Scientist: Let's start with the surface our binder covers. The target is a DUF6894 domain-containing protein from unclassified Bosea, and this sequence may be only one domain of it. The covered face combines a strand, whose backbone is open to pairing, with a nearby helix that offers both greasy and charged side chains.
Target sequence: MPHYFFMTRAGAAVSDGIDPVELPDDGTALAEAIRSLGEMAKDELPLGVREISVTVRTAQGKTIYDARLAISVTSRSD
Starting 75-residue minibinder: MSKKIEVKITIEIKAEKPLSKEEAARRGLRGYDRKTNRMEIILVDEDIETLAKIAARYLELIANGKGDEIPIIRQ

Backbone model:
């Protein structure tokens, strides 16, 4: 099974993604990246973080996905 | 009379090989624009911690190919 590396960023916090994850294909790796974005948003949105990203690399070091959330928060009185 | 918080989440997915129409559909990426590689989710509630949990739930649905289950947000 292919190995993938996930580097994450939430505000100033960066994970270098050194632990390989064994997944069956690129599509599954994208699904994992999207799910990770959601989990990070859950923790970071209340803290004011407005950009969250996950970069997916293959074992050969090739970046195959860069998944990002750009978050805009507006207060309304209606 | 309650004060509402609107959170707009723009999801951008850049891929070495652009997502095909079939791949986007498999992920349930409604409103995904293949020209910009983006989609948007809009959430409204009174509590930012509740919105964060809903955002995580919606992204989990998308990751599992169930983006069509995401409800339309109404005010």

Colleague: The binder's first strand pairs with the target strand, from D66 to R76, while its second helix lies against the target helix. Structures and outcomes alike are computed; nothing here has been tested at the bench.

Scientist: The first mutant is A15N/L59R/I62L. In the starting design, A15 touches target Y65, L59 sits against target I34, G38 and L69, and I62 meets target I34. What happens?

Colleague: It is expected to be a much weaker binder, so the start remains the running best. N15 has no steady contact, R59 ends up near target R35, and L62 touches target A31. The whole pose shifts. Two positive charges close together probably hurt, though three mutations arrive at once.

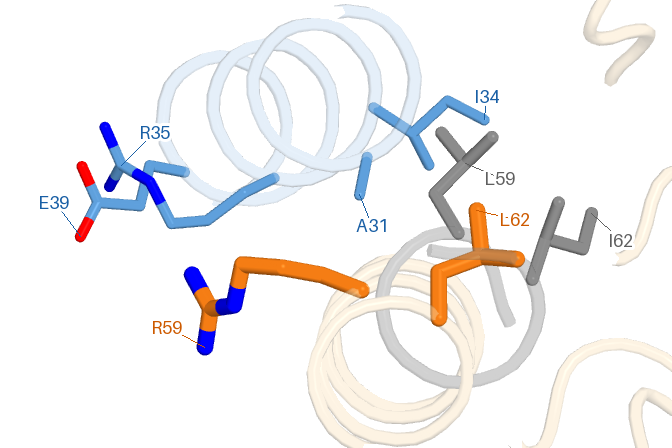
L59R and I62L near target residues A31, I34, R35 and E39; old side chains gray, new ones orange, target residues blue. Throughout, dashed lines are the polar contacts of just the one model drawn; the text follows the consensus of the predictions, so the two can differ.

Scientist: Next, E12A/E16F/A63L. E12 and E16 form salt bridges with target R68 and K62, and both also pair through their backbones. A63 nestles against target A31, I34 and R35.

Colleague: Predicted binding is greatly reduced, and nothing is kept. Both salt bridges vanish, though the backbone bond to R68 survives. F16 rests on target I64, and L63 on I34 and R35. The bulkier L63 may crowd the helix contact, but the effects can't be separated.

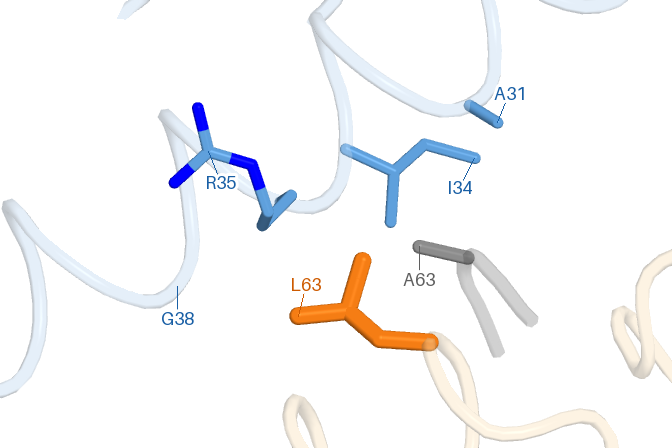
A63L near target residues A31, I34, R35 and G38.

Scientist: Then I9F/I13L/I48E. I9 touches target L69, I13 makes only marginal contacts, and I48 covers target L45 and P46.

Colleague: By the model, this mutant is less likely to bind, so it is dropped. F9 spreads over target L45, L69 and I71, and L13 reaches A67. E48 forms a salt bridge with target R50 but loses P46. A charge in a greasy spot is a plausible cause, not an isolated one.

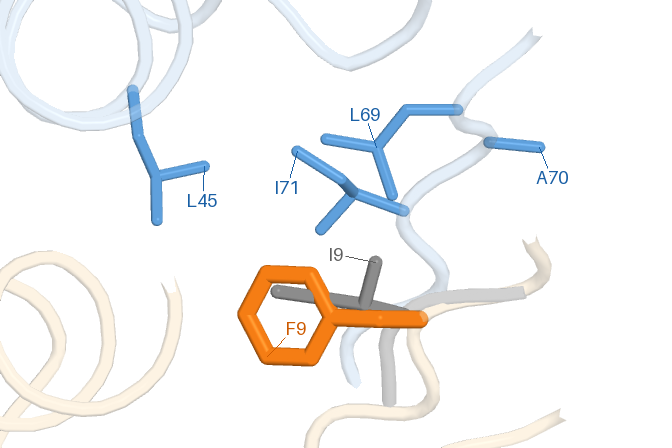
I9F near target residues L45, L69, A70 and I71.

Scientist: What about T10M/E16S/R27T? T10 pairs by backbone with target A70, E16 has its K62 salt bridge and backbone bond to I64, and the R27 side chain hydrogen-bonds to the backbone of target G27.

Colleague: Predicted binding is essentially unchanged, and the start stays the running best. M10 adds contact with A70, S16 keeps only its backbone bond, and T27 turns to target L30 and I34. Gains and losses may simply offset each other.

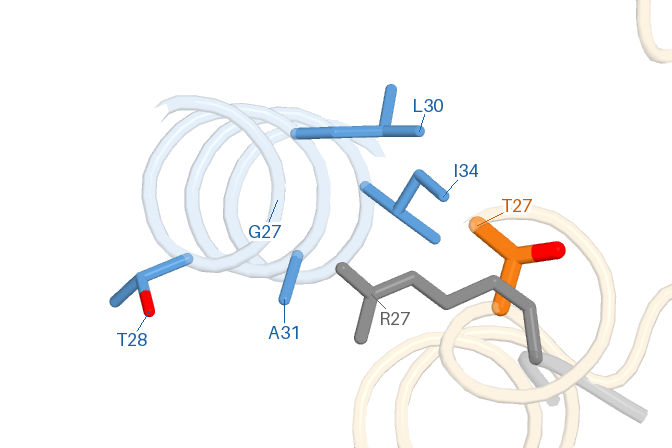
R27T near target residues G27, T28, L30, A31 and I34.

Scientist: Now a single mutation, E16D, at that same salt bridge with target K62.

Colleague: This mutant is expected to be a stronger binder and becomes the running best. D16 keeps the salt bridge and the backbone bond, and adds side-chain contact with target I64. The shorter acid probably fits here while keeping its useful charge. R27 loses its contacts with G27, evidently without spoiling the prediction.

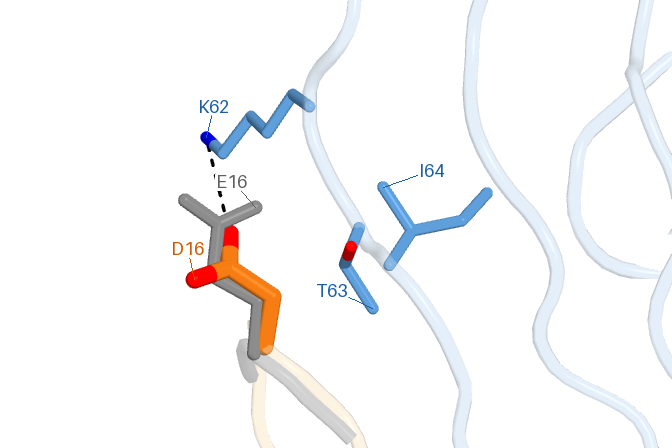
E16D near target residues K62, T63 and I64.

Scientist: With D16 in place, try I11S. I11 sits on target L69.

Colleague: It is expected to be a much weaker binder, and I11 stays. S11 makes only marginal contact with target R68 and L69. A small polar side chain likely can't replace the greasy contact, and here the mutation stands alone.

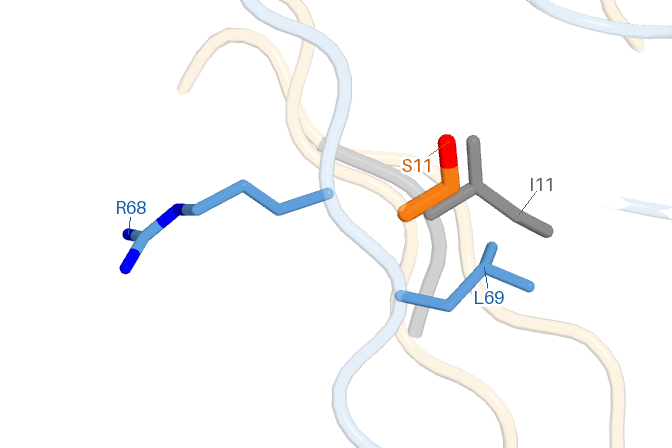
I11S near target residues R68 and L69.

Scientist: I9V/A52R/A63L next. I9 now touches target L69 and I71, A52 lies against K42, L45 and P46, and A63 has its contacts with A31, I34 and R35.

Colleague: The model makes this one far less likely to bind, so D16 alone is carried on. V9 keeps I71 but not L69, R52 finds no steady partner, and L63 moves to G38. I48 also loses L45 and P46. Bringing a positive charge towards target K42 may contribute, as may the bulk at 63.

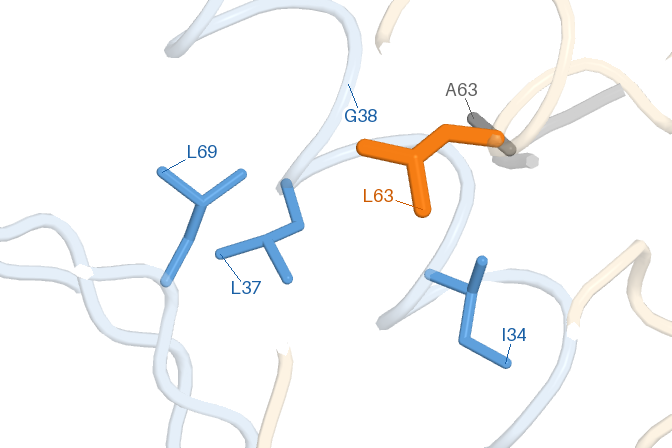
A63L near target residues I34, L37, G38 and L69, with the old binder laid onto the new pose.

Scientist: What does A56E do alone? A56 sits on target G38 and K42.

Colleague: It is predicted to be a weaker binder, and A56 remains. E56 scarcely reaches K42 and forms no salt bridge, while I48 and E49 lose contacts further along the helix. A charged side chain seems a poor substitute for a small, greasy one here.

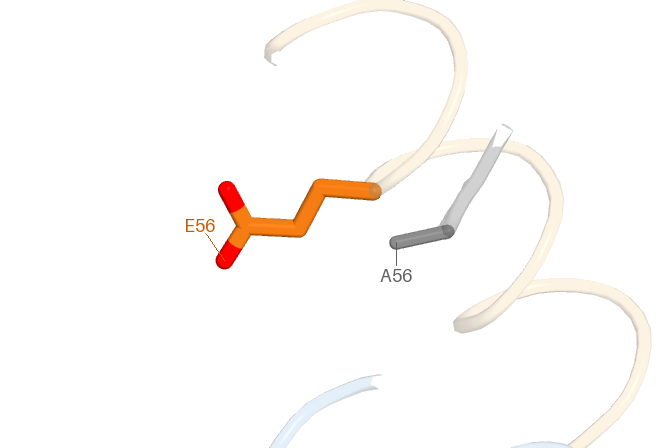
A56E with the old binder laid onto the new pose; no target residue is close enough to be drawn.

Scientist: And E12Y alone? In the running best, E12 has only its backbone bond to target R68.

Colleague: Predicted binding is reduced, so E12 is retained. Y12 keeps the backbone bond and lays its side chain against R68, yet I9 loses I71 and I13 loses I34. Those losses may outweigh the gain, but the contacts don't settle it.

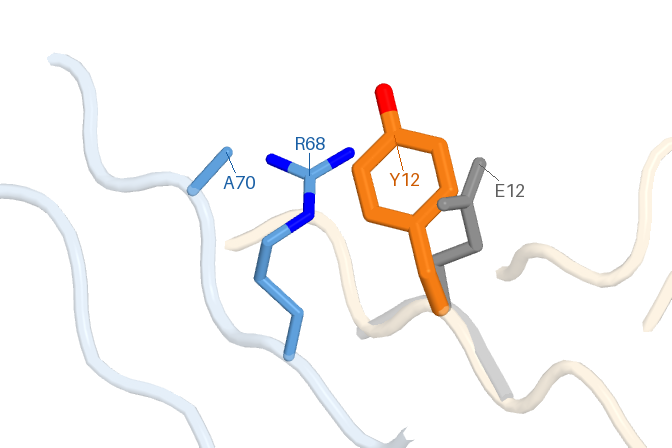
E12Y near target residues R68 and A70.

Scientist: S2Y/E6Q/E49W, then. S2 is marginal, E6 pairs with target T74 by backbone and has a salt bridge with R76, and E49 touches P46.

Colleague: This mutant is expected to be a weaker binder and isn't adopted. Y2 finds no steady contact, Q6 loses the salt bridge but keeps its backbone bond, and W49 still touches P46. The contacts don't single out a cause among the three.

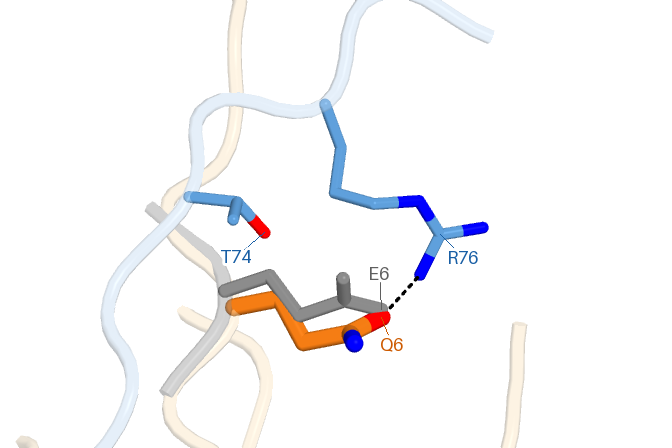
E6Q near target residues T74 and R76.

Scientist: How about V7I/K8E/E49I? V7 touches target V73, K8 pairs by backbone with S72, and E49 again meets P46.

Colleague: By the model it is less likely to bind, and the running best stands. I7 loses V73, E8 keeps the backbone bond, and I49 holds P46. D16 also loses its side-chain contact with K62. The poorer fit at V73 is one candidate, no more.

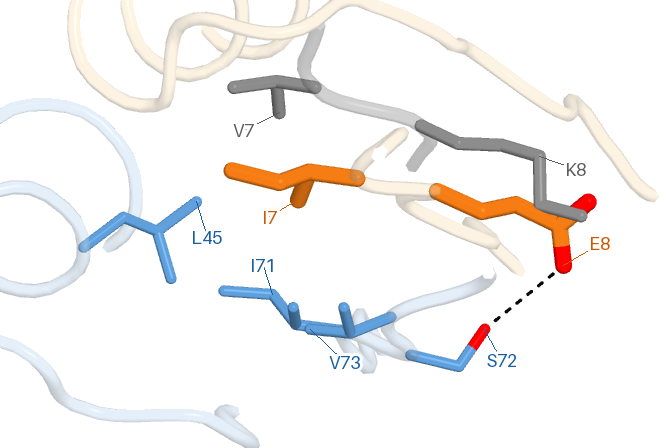
V7I and K8E near target residues L45, I71, S72 and V73.

Scientist: V7S/T10W/L59N touches three known positions: V7 on target V73, T10 paired with A70, and L59 on I34, G38 and L69.

Colleague: Predicted binding falls sharply, and none of it is kept. The model can't place this mutant dependably, so there are no new contacts to interpret. Polar replacements for V7 and L59 would plausibly weaken greasy contacts, but that is only a guess.

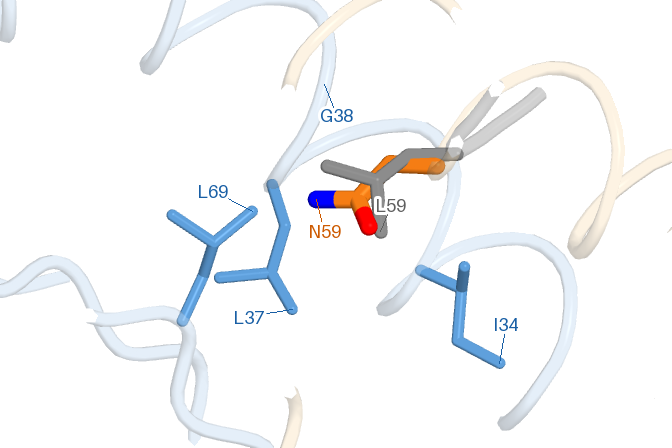
L59N near target residues I34, L37, G38 and L69.

Scientist: Y12 returns in E12Y/A24I/I48L. E12 has its backbone bond to target R68, A24 has no steady contact, and I48 covers L45 and P46.

Colleague: This one is expected to be a stronger binder, and all three mutations join D16 in the running best. Y12 again touches R68, I24 still contacts nothing on the target, and L48 reaches L45 and V73. Since Y12 alone does worse, its value seems to depend on its companions; which one matters is unresolved.

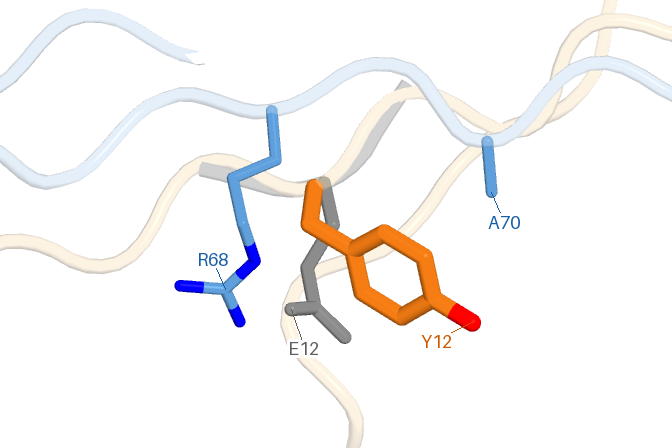
E12Y, from the triple mutant, near target residues R68 and A70.

Scientist: From there, E6Q/L48N/A52Q. E6 has its salt bridge with target R76, L48 touches L45 and V73, and A52 meets K42, L45 and P46.

Colleague: It is predicted to be a far weaker binder, so it is set aside. Q6 keeps only the backbone bond to T74, N48 has no steady contact, and Q52 is marginal at L45. Polar side chains at 48 and 52 probably suit this greasy patch badly.

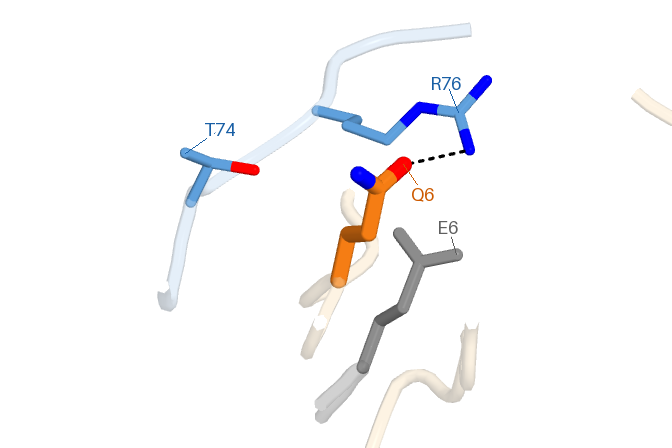
E6Q near target residues T74 and R76.

Scientist: Next, E6L/I11L/A56L. E6 has the R76 salt bridge and T74 backbone bond, I11 sits on L69, and A56 on G38 and K42.

Colleague: The model rates this mutant more likely to bind, and all three mutations are carried forward. L6 keeps the backbone bond and lies against R76, L11 still covers L69, and L56 adds target E39 to its contacts. The larger greasy surface at 56 may help, but the credit is shared.

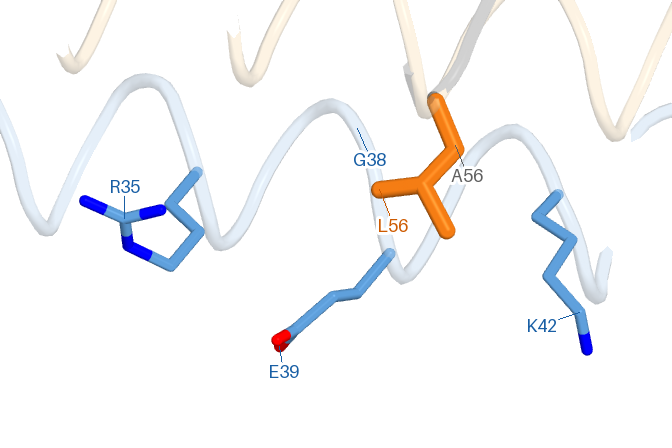
A56L near target residues R35, G38, E39 and K42.

Scientist: M1Q/L11M/A63I changes a marginal M1, L11 on target L69, and A63 on A31, I34 and R35.

Colleague: Predicted binding is much reduced, and the running best is untouched. Q1 has no steady contact, M11 still meets L69, and I63 shifts to R35 and G38. L48 also loses L45. Extra bulk at 63 is again a suspect, though not an isolated one.

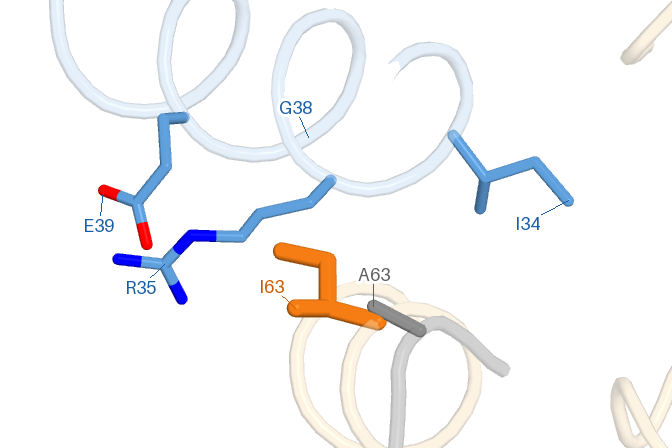
A63I near target residues I34, R35, G38 and E39, with the old binder laid onto the new pose.

Scientist: Does L56F matter? L56 touches target G38, E39 and K42.

Colleague: Predicted binding is about the same, so L56 stays. F56 touches the same three residues. Either large greasy side chain apparently serves, aromatic or not.

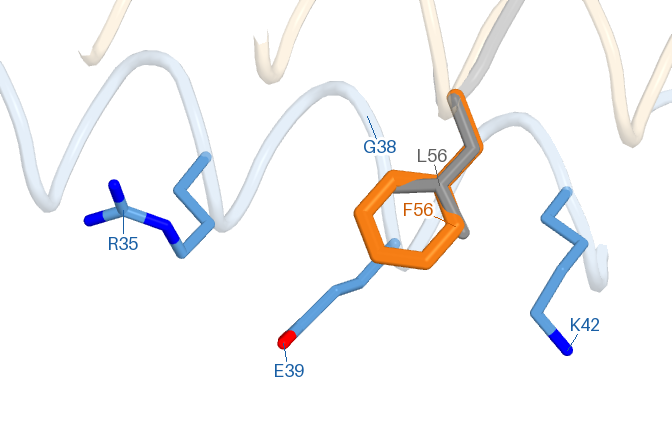
L56F near target residues R35, G38, E39 and K42.

Scientist: And L11E, at the position facing target L69?

Colleague: It is expected to be a far weaker binder, and L11 is kept. The model gives no dependable placement, so contacts can't explain the drop directly. A charge facing a greasy leucine is the likely problem.

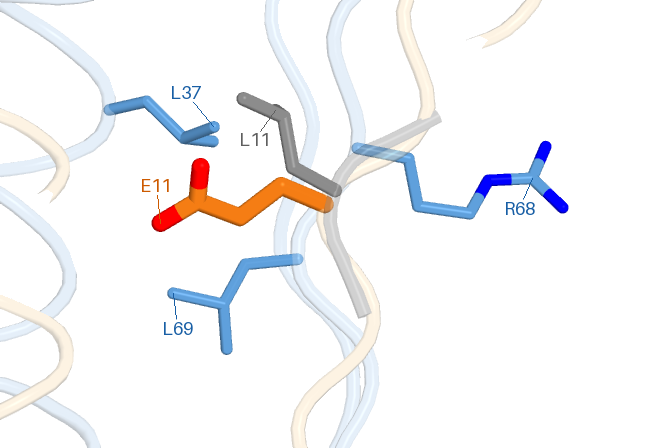
L11E near target residues L37, R68 and L69.

Scientist: So which design finishes as the overall best?

Colleague: The one carrying E6L/I11L/E12Y/E16D/A24I/I48L/A56L, predicted to be a far stronger binder than the start.
Final design: MSKKILVKITLYIKADKPLSKEEIARRGLRGYDRKTNRMEIILVDEDLETLAKIALRYLELIANGKGDEIPIIRQ

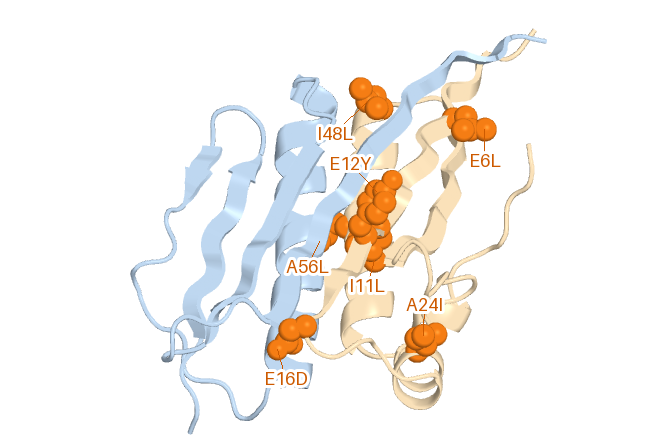
The whole final complex, target pale blue and binder pale orange, with side chains that differ from the start as orange spheres.

Scientist: What does this target want from a binder, then?

Colleague: The predictions favor a first strand that keeps its backbone pairing along the target strand, with a greasy side chain at 11 to cover L69. I and L both serve there, while S and E, each tested alone, do badly. At 16, they favor a short acid, D, beside K62.

On the second helix, they favor greasy side chains at 48, 56 and 59, and a small A at 52 and 63. At 56, E alone does worse, while L and F rate alike. The evidence at the other four is less certain: polar or charged residues at 48, 52 and 59, and larger ones at 63, appear only in losing groups.

Scientist: And positions 6 and 12?

Colleague: Keep the doubt there. L6 appears in a winning group, so its own share is unknown. Y12 loses alone but wins alongside I24 and L48, so it should be judged in context. Above all, avoid placing charge against the greasy patches around L69, L45 and P46, or a positive charge near R35 or K42.